# Editing a minibinder against D,D-heptose 1,7-bisphosphate phosphatase

The target was bacterial D,D-heptose 1,7-bisphosphate phosphatase.

Target sequence: MKKRYKTIFLDRDGTLNFDPGYISNVKNFKFYNFTFDALKLFNSAGSNFCIITNQSGIARGIIKPNELDQINDFIKNSFKKNKLNLLDIYYCPDHPDNPSKFRKPNTGMFEMAIKDHGFEIKSSLMIGDNFCDIIAGNRLGIDTMLVLTGKGKEVNNSKKIKPTFVAKNILVGAKSVLGIK

Starting binder sequence: SSNLSPATTRDIEEIIQAARNAEEALGEVVRAAREYLKEGSELDLEMIAFYARRARRHAEEVEEYVRKVREN

Backbone model:
């Protein structure tokens, strides 16, 4: 057994699901085929989940709020069907050109989640595919995992950030963290 | 508008998506540049360069889809 986390903070696009840019219709939201296998491993090790996602499509008028609600409902139902404890989904609607304290790599969504759910910061892991995910986790002082899905390969090649773990995908990452095979 | 083939319609929709992705990437360039003005961080410069390269790749996708439309 290498390490266990009570709370896994999850990026959405490029980490849990394919990232074509600006998903507005739930029919275009597609989990990777390995996503729930990974989450079940973390869950069996005692982890709960919280999704932290930047969704600039809202500010840009590309994604309607009710469309995002439908995607979020689909995600919540998918976690429920797999008997996984998804505590909440936090999203930031900001345009990247004009970010609030809530847009990653700022930590505002994480801080709100911690306040709302009483997470223990020292027992948390942030998993994502981009600079903003790893920087936000580092700013919080929590462990981070960079997945090489989505933008992760190019982010990793920059060698400008220091994630705690790097993994081909979230399933490989879960196995590595938990010392499985 | 009503005379476009389904294939041409899909290619134009891909052009719109690629253009939106390029705009997103350039927004990240602006954000990282503003951070550089505060701190002068080498990480900020790398993020500027990273997102500029992504914006360029998305613009190249637009040109590719224009070629596909012309050949439909």
């Amino acid at each position: 057994m290498k390490k266990r986390y009570k709370t896994i903070f999850l990026d959405r696009d490029g980490t849990l699901n394919f990232d074509p840019g600006y998903i507005s219709n739930v029919k275009n939201f597609k989990f990777y085929n390995f996503t729930f296998d990974a989450l079940k491993l973390f869950n069996s090790a005692g982890s709960n989940f919280c999704i932290i996602t930047n969704q600039s499509g809202i500010a840009r008028g590309i994604i309607k709020p009710n469309e995002l609600d439908q995607i979020n409902d689909f995600i919540k139902n998918s976690f429920k069907k797999n008997k996984l404890n998804l505590l909440d989904i936090y999203y930031c609607p900001d345009h990247p050109d004009n970010p609030s304290k809530f847009r990653k790599p700022n930590t505002g969504m994480f801080e709100m989640a911690i306040k709302d759910h009483g997470f223990e910061i020292k027992s948390s892991l942030m998993i994502g595919d981009n600079f903003c995910d790893i920087i936000a986790g580092n700013r919080l002082g929590i462990d981070t995992m960079l997945v090489l899905t989505g933008k992760g390969k190019e982010v990793n090649n920059s060698k400008k950030i220091k994630p705690t773990f790097v993994a081909k995908n979230i399933l490989v990452g879960a196995k590595s963290v938990l010392g499985i095979k | 508008s009503s005379n476009l083939s389904p294939a041409t319609t899909r290619d134009i929709e891909e052009i719109i998506q690629a253009a939106r992705n390029a705009e997103e990437a350039l927004g990240e360039v602006v954000r990282a540049a503003r951070e550089y003005l505060k701190e002068g961080s080498e990480l900020d410069l790398e993020m500027i360069a990273f997102y500029a390269r992504r914006a360029r790749r998305h613009a190249e996708e637009v040109e590719e889809y224009v070629r596909k439309v012309r050949e439909n």

All structures and effects on binding described here were computed with a model, and none was measured.

## Step 1: Glu24Trp

In this model, Glu24Trp appeared to leave the binder worse at binding the target. Glu24, on the binder's first helix, had hydrogen-bonded to the target's Tyr22 and Ser56, rested against Pro96 and formed a salt bridge with Arg103. The variant could not be placed reliably, so its contacts were uncertain. Tryptophan's large, rigid ring may have been too bulky for this spot. The starting design remained the incumbent, the best design so far and the basis for the next edit.

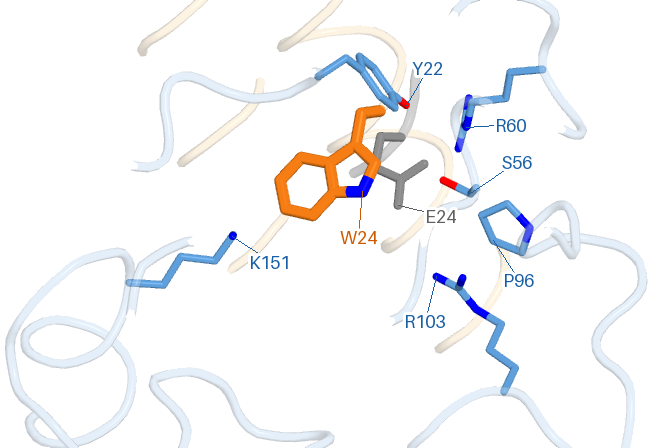
Glu24Trp near target Tyr22, Ser56, Pro96 and Arg103, with the old side chain in gray, the new one in orange and target residues in blue. Only one of the repeated predictions is pictured each time, with dashes for its possible hydrogen bonds; some don't hold up in repeat predictions, and the text doesn't count them.

## Step 2: Glu46Trp

Between the incumbent and the Glu46Trp variant, the better predicted binder was the incumbent. On the binder's second helix, Glu46 had lain against Ser158 and Lys160 in a target loop. The model gave no trustworthy arrangement for the variant, but an acid plausibly suited this polar, positively charged loop better than a large aromatic group did.

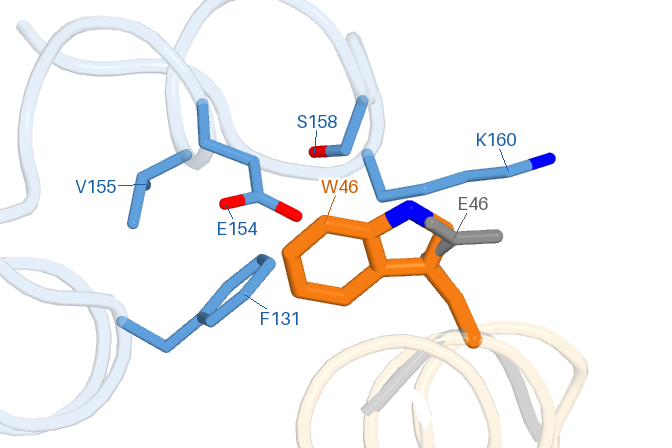
Glu46Trp, laid onto the earlier design's pose, near target Ser158 and Lys160.

## Step 3: Glu24Leu

Relative to the incumbent, Glu24Leu made the predicted interaction neither clearly stronger nor weaker, and it was not kept. Leucine packed against target Tyr22 but gave up glutamate's hydrogen bonds, its salt bridge and its contact with target Pro96. Elsewhere, binder Gln17 lost its hydrogen bond to the target's Gly21 backbone, and binder Arg31 lost touch with target Pro105.

Polar groups must shed water to bond across an interface, so their net benefit can be small enough for modest hydrophobic packing to replace it. This result suggested that tryptophan's trouble had been size more than lost charge.

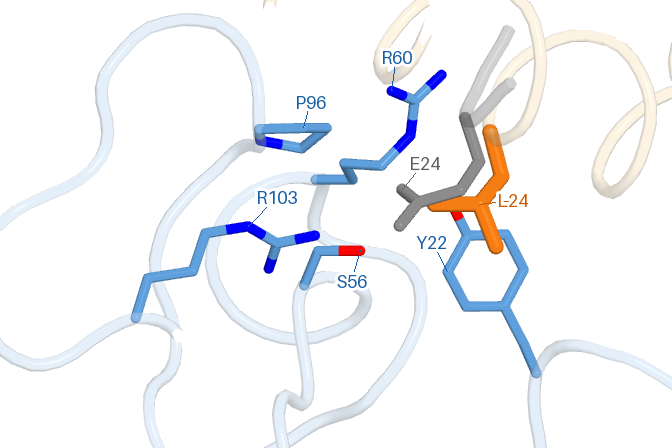
Glu24Leu among target Tyr22, Ser56, Arg60, Pro96 and Arg103.

## Step 4: Phe50Val

Set against the incumbent, the Phe50Val variant was predicted to bind more weakly. Phe50, on the binder's second helix, had packed against the target's Phe131, Glu154 and Val155. The variant's position on the target was unresolved. A short, branched valine probably could not cover the surface that the phenyl ring had spanned.

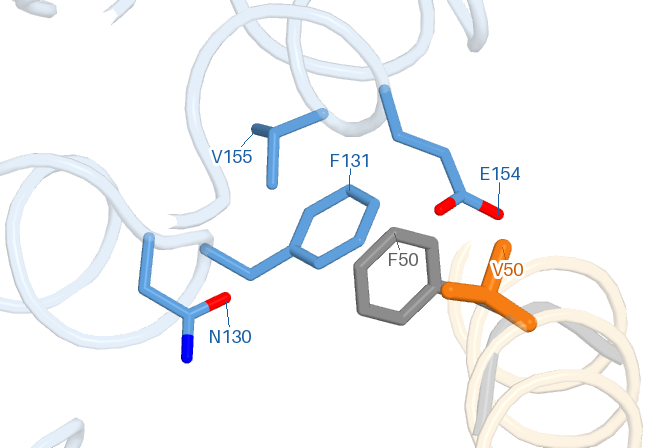
Phe50Val, superimposed on the earlier design's pose, beside target Phe131, Glu154 and Val155.

## Step 5: Tyr51Leu

In the Tyr51Leu variant, the modelled interaction with the target was weakened. Binder Tyr51 had reached from the second helix to hydrogen-bond with target Asn130. Leucine's side chain cannot make that bond, although without a dependable structure the loss of the hydroxyl could not be separated from the loss of the ring.

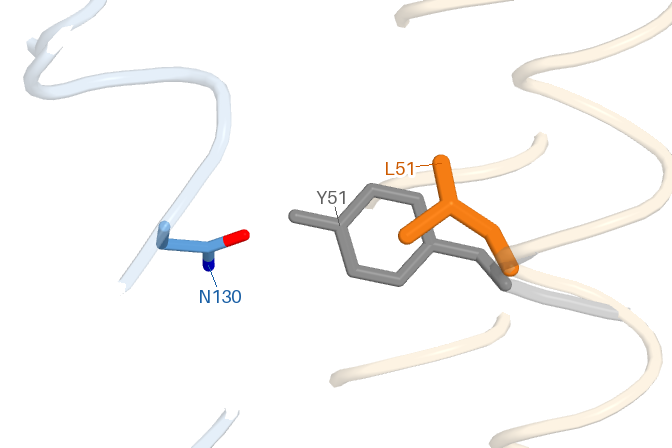
Tyr51Leu, laid onto the earlier design's pose, next to target Asn130.

## Step 6: Asn21Trp

Asn21Trp appeared, in the model, to make the design a poorer binder. Asn21, on the binder's first helix, had only grazed the target's Pro20, Gly21 and Tyr22. Light contact need not mean spare room, and tryptophan may have crowded this loop, though the variant's placement was too uncertain to tell. The starting design was still the incumbent.

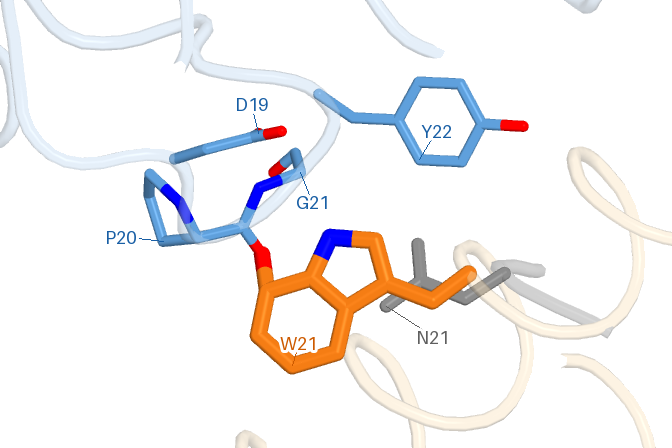
Asn21Trp alongside target Asp19, Pro20, Gly21 and Tyr22.

## Step 7: Glu23Asp

Of the incumbent and the Glu23Asp variant, the better predicted binder was the variant, by a wide margin, and it became the new incumbent. Both acids formed a salt bridge from the first helix to target Arg60. Elsewhere, binder Glu42 gained packing against target Lys160.

Aspartate is shorter by a methylene group and may have held the same charge in place with less loss of flexibility. The contacts alone did not explain so large a gain.

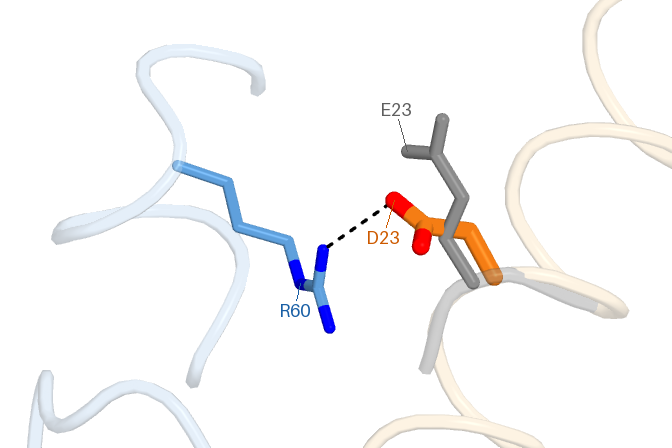
Glu23Asp beside target Arg60.

## Step 8: Glu28Leu

Compared with the incumbent, which now carried Asp23, Glu28Leu made the computed interaction far weaker. Glu28, on the binder's first helix, had touched target Pro96 and paired with the positive charge of target Arg103. No reliable complex emerged for the variant. Removing the arginine's acidic partner was a likely cause of the drop.

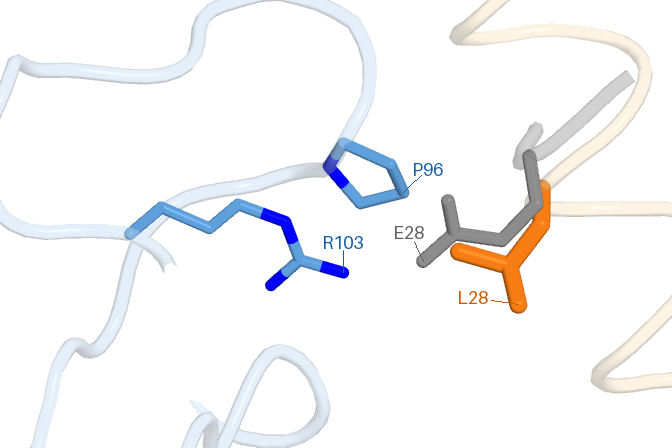
Glu28Leu near target Pro96 and Arg103.

## Step 9: Arg31Tyr

With Arg31Tyr, the predicted interaction was strengthened, and the edit joined Asp23 in the incumbent. In the preceding design, this first-helix arginine had packed only against target Pro99, whereas tyrosine reached both Pro99 and Pro105. Aromatic faces sit well against proline rings, which may account for the gain.

Other shifts could also have mattered. Binder Glu46 gained hydrogen bonds to the target's Ser158 and Lys159 backbone, while binder Glu24 and Glu28 lost their packing against target Pro96.

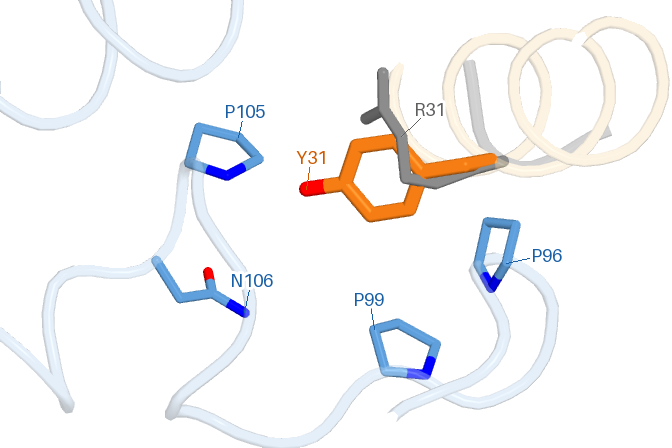
Arg31Tyr with target Pro96, Pro99, Pro105 and Asn106.

## Step 10: Phe50Leu

The Phe50Leu variant was expected to bind less tightly than the incumbent and was dropped. Binder Phe50 had been touching the target's Phe131, Lys151, Glu154 and Val155, of which leucine retained only Phe131. New packing elsewhere, from binder Gln17, Glu46 and Tyr51 onto target Gly21, Lys159 and Phe131 respectively, did not compensate. Together with the valine result, this suggested that the site needed the ring's reach and shape as well as its hydrophobicity.

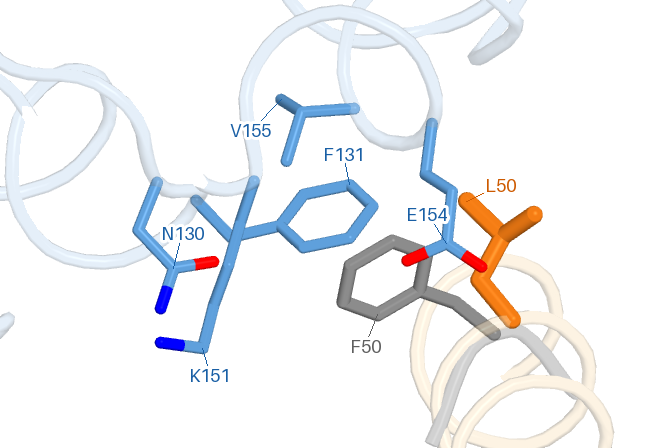
Phe50Leu among target Phe131, Lys151, Glu154 and Val155.

## Step 11: Glu28Gln

In this model, Glu28Gln appeared to leave the binder far worse at binding the target. The salt bridge to target Arg103 disappeared, and glutamine only brushed that residue and Pro96. Binder Glu46 also lost its hydrogen bonds to target Ser158 and Lys159.

Glutamine has nearly glutamate's shape without its charge, which made this a cleaner comparison than leucine. The large losses with both neutral residues pointed to the negative charge as the important feature.

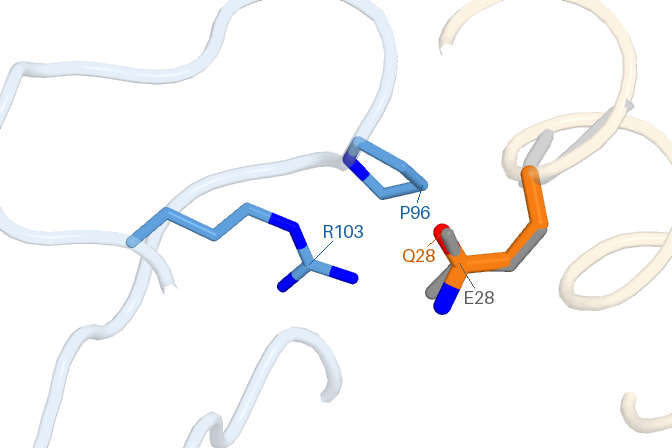
Glu28Gln beside target Pro96 and Arg103.

## Step 12: Met47Ser

Between the Met47Ser variant and the incumbent, the prediction strongly favored the incumbent. Met47, on the binder's second helix, had nestled against the target's Phe131 and Ile135. Serine scarcely reached Phe131, and no other contacts changed. A small polar residue presumably left this hydrophobic patch poorly covered.

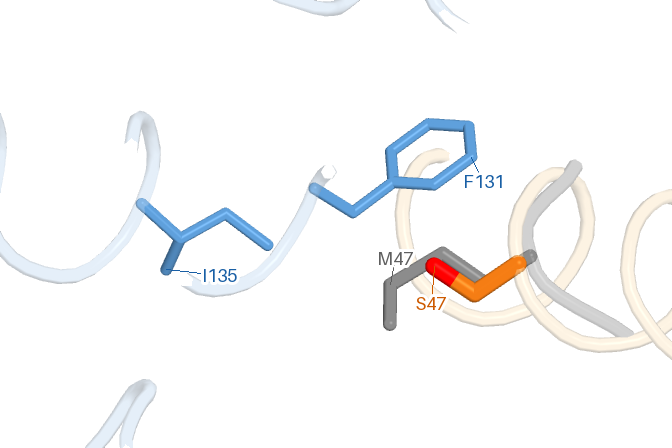
Met47Ser facing target Phe131 and Ile135.

## Step 13: Arg20Trp

Relative to the incumbent, Arg20Trp left the modelled interaction about as strong as before, so arginine stayed. Either side chain packed from the first helix against the target's Tyr22 and Ile62. Binder Gln17 moved a hydrogen bond from the backbone of target Gly21 to that of Tyr22 and packed against Gly21, while binder Glu24 regained contact with target Pro96. Position 20 seemed to supply mainly packing surface, which an indole ring or arginine's long chain could provide about equally.

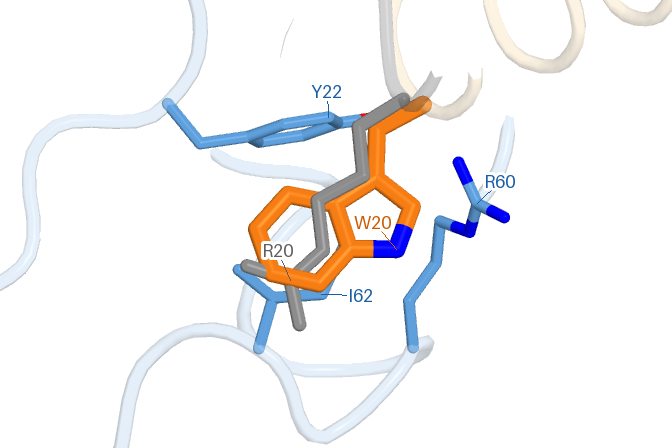
Arg20Trp near target Tyr22, Arg60 and Ile62.

## Step 14: Phe50Tyr

Against the incumbent, the Phe50Tyr variant was predicted to bind much more weakly. Tyrosine still touched the target's Phe131, Glu154 and Val155, but no longer Lys151. Binder Gln17 lost a hydrogen bond to the target's Pro20 backbone, while binder Glu24 and Glu28 gained packing against target Pro96.

These modest changes did not fully explain the large drop. The added hydroxyl may have been awkward to fit or bury at a site that matched phenylalanine closely.

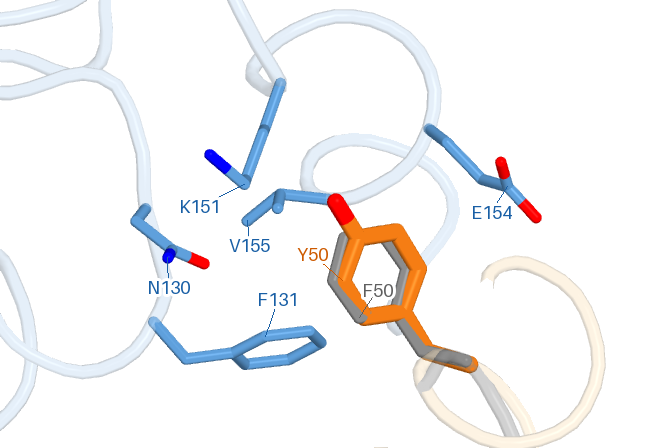
Phe50Tyr with target Phe131, Lys151, Glu154 and Val155.

## Step 15: Arg54Leu

In the Arg54Leu variant, the computed interaction was roughly preserved, and the incumbent stood. Arg54, on the binder's second helix, had formed a salt bridge with target Glu154 while lying against the similarly charged target Lys151. Leucine kept the packing against Lys151 and removed both the attraction and the repulsion, which may have approximately cancelled.

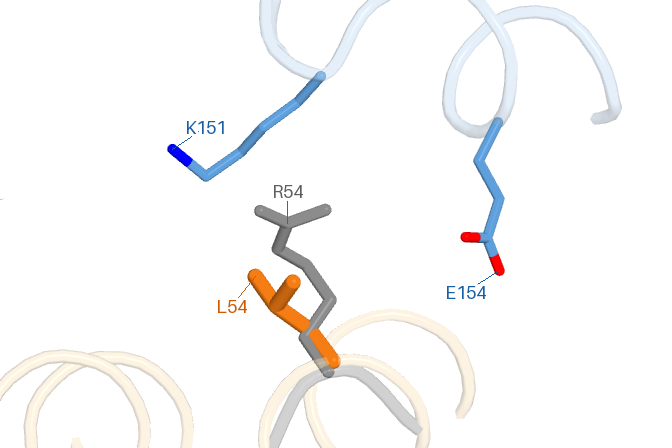
Arg54Leu beside target Lys151 and Glu154.

## Step 16: Asp23Arg

Asp23Arg appeared to make the design a far poorer binder in the model. The salt bridge from binder Asp23 to target Arg60 gave way to positive charges lying close together. Both acids tried here had paired with that arginine, so turning attraction into repulsion was the natural explanation. Aspartate was retained.

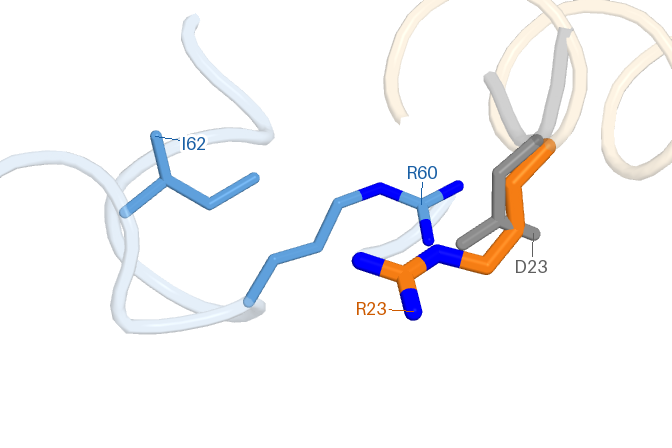
Asp23Arg near target Arg60 and Ile62.

## Step 17: Gly27Ser

Of the incumbent and the Gly27Ser variant, the variant was the better predicted binder, and it took over with Asp23 and Tyr31 still in place. Gly27, on the binder's first helix, had made only glancing contact with the target's Arg60, Pro96 and Asp97. Serine hydrogen-bonded to Arg60 and packed against Pro96, and binder Glu28 also regained its contact with that proline.

The small side chain probably filled a gap while offering a polar partner. Replacing flexible glycine may also have steadied the helix.

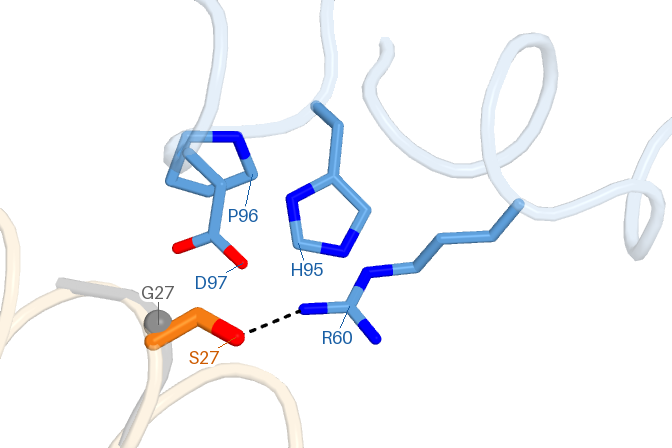
Gly27Ser among target Arg60, His95, Pro96 and Asp97.

## Step 18: Glu46Lys

Relative to the incumbent, Glu46Lys made the predicted interaction far weaker, and it was discarded. Binder Glu46 had packed against the target's Ser158 and Lys160 and hydrogen-bonded to Ser158 and the Lys159 backbone. The variant's binding arrangement was uncertain. Like tryptophan, lysine lacks a side chain that accepts hydrogen bonds as glutamate does, and its positive charge was probably also repelled by the loop's lysines.

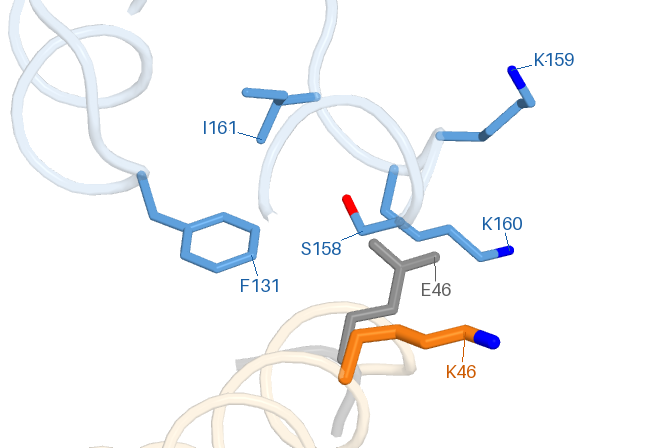
Glu46Lys alongside target Ser158, Lys159 and Lys160.

## The final design

The best design overall was Glu23Asp+Gly27Ser+Arg31Tyr. It was predicted to bind far better than the starting design, and its interface was modelled with confidence.

Final binder sequence: SSNLSPATTRDIEEIIQAARNADEALSEVVYAAREYLKEGSELDLEMIAFYARRARRHAEEVEEYVRKVREN

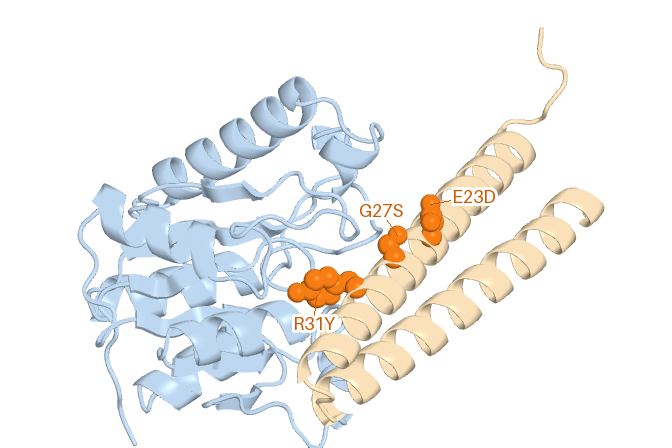
The whole final complex, with the target in pale blue, the binder in pale orange and the side chains from Glu23Asp+Gly27Ser+Arg31Tyr as orange spheres.

## What this target wants from a binder

Along the binder's first helix, the predictions favored acids facing the target's arginines: aspartate over glutamate at position 23 for Arg60, and glutamate at 28 for Arg103. They also favored a small hydrogen-bonding serine at 27, beside target Arg60 and Pro96, and a tyrosine at 31, against target Pro99 and Pro105.

Along the second helix, they favored hydrophobic cover around target Phe131, supplied by methionine at 47 and phenylalanine at 50. Beside that patch, they preferred tyrosine at 51 for target Asn130 and glutamate at 46 for the target loop from Ser158 to Lys160.

The changes to avoid, by these predictions, were a positive charge at binder position 23 or 46, a neutral residue at 28, and tryptophan at 21, 24 or 46. Smaller residues at 47, 50 and 51 also fared poorly, as did an added hydroxyl at 50. Tryptophan at 20 and leucine at 24 or 54 were each tolerated without clear gain, so the salt bridges from positions 24 and 54 appeared more replaceable than the one from 28.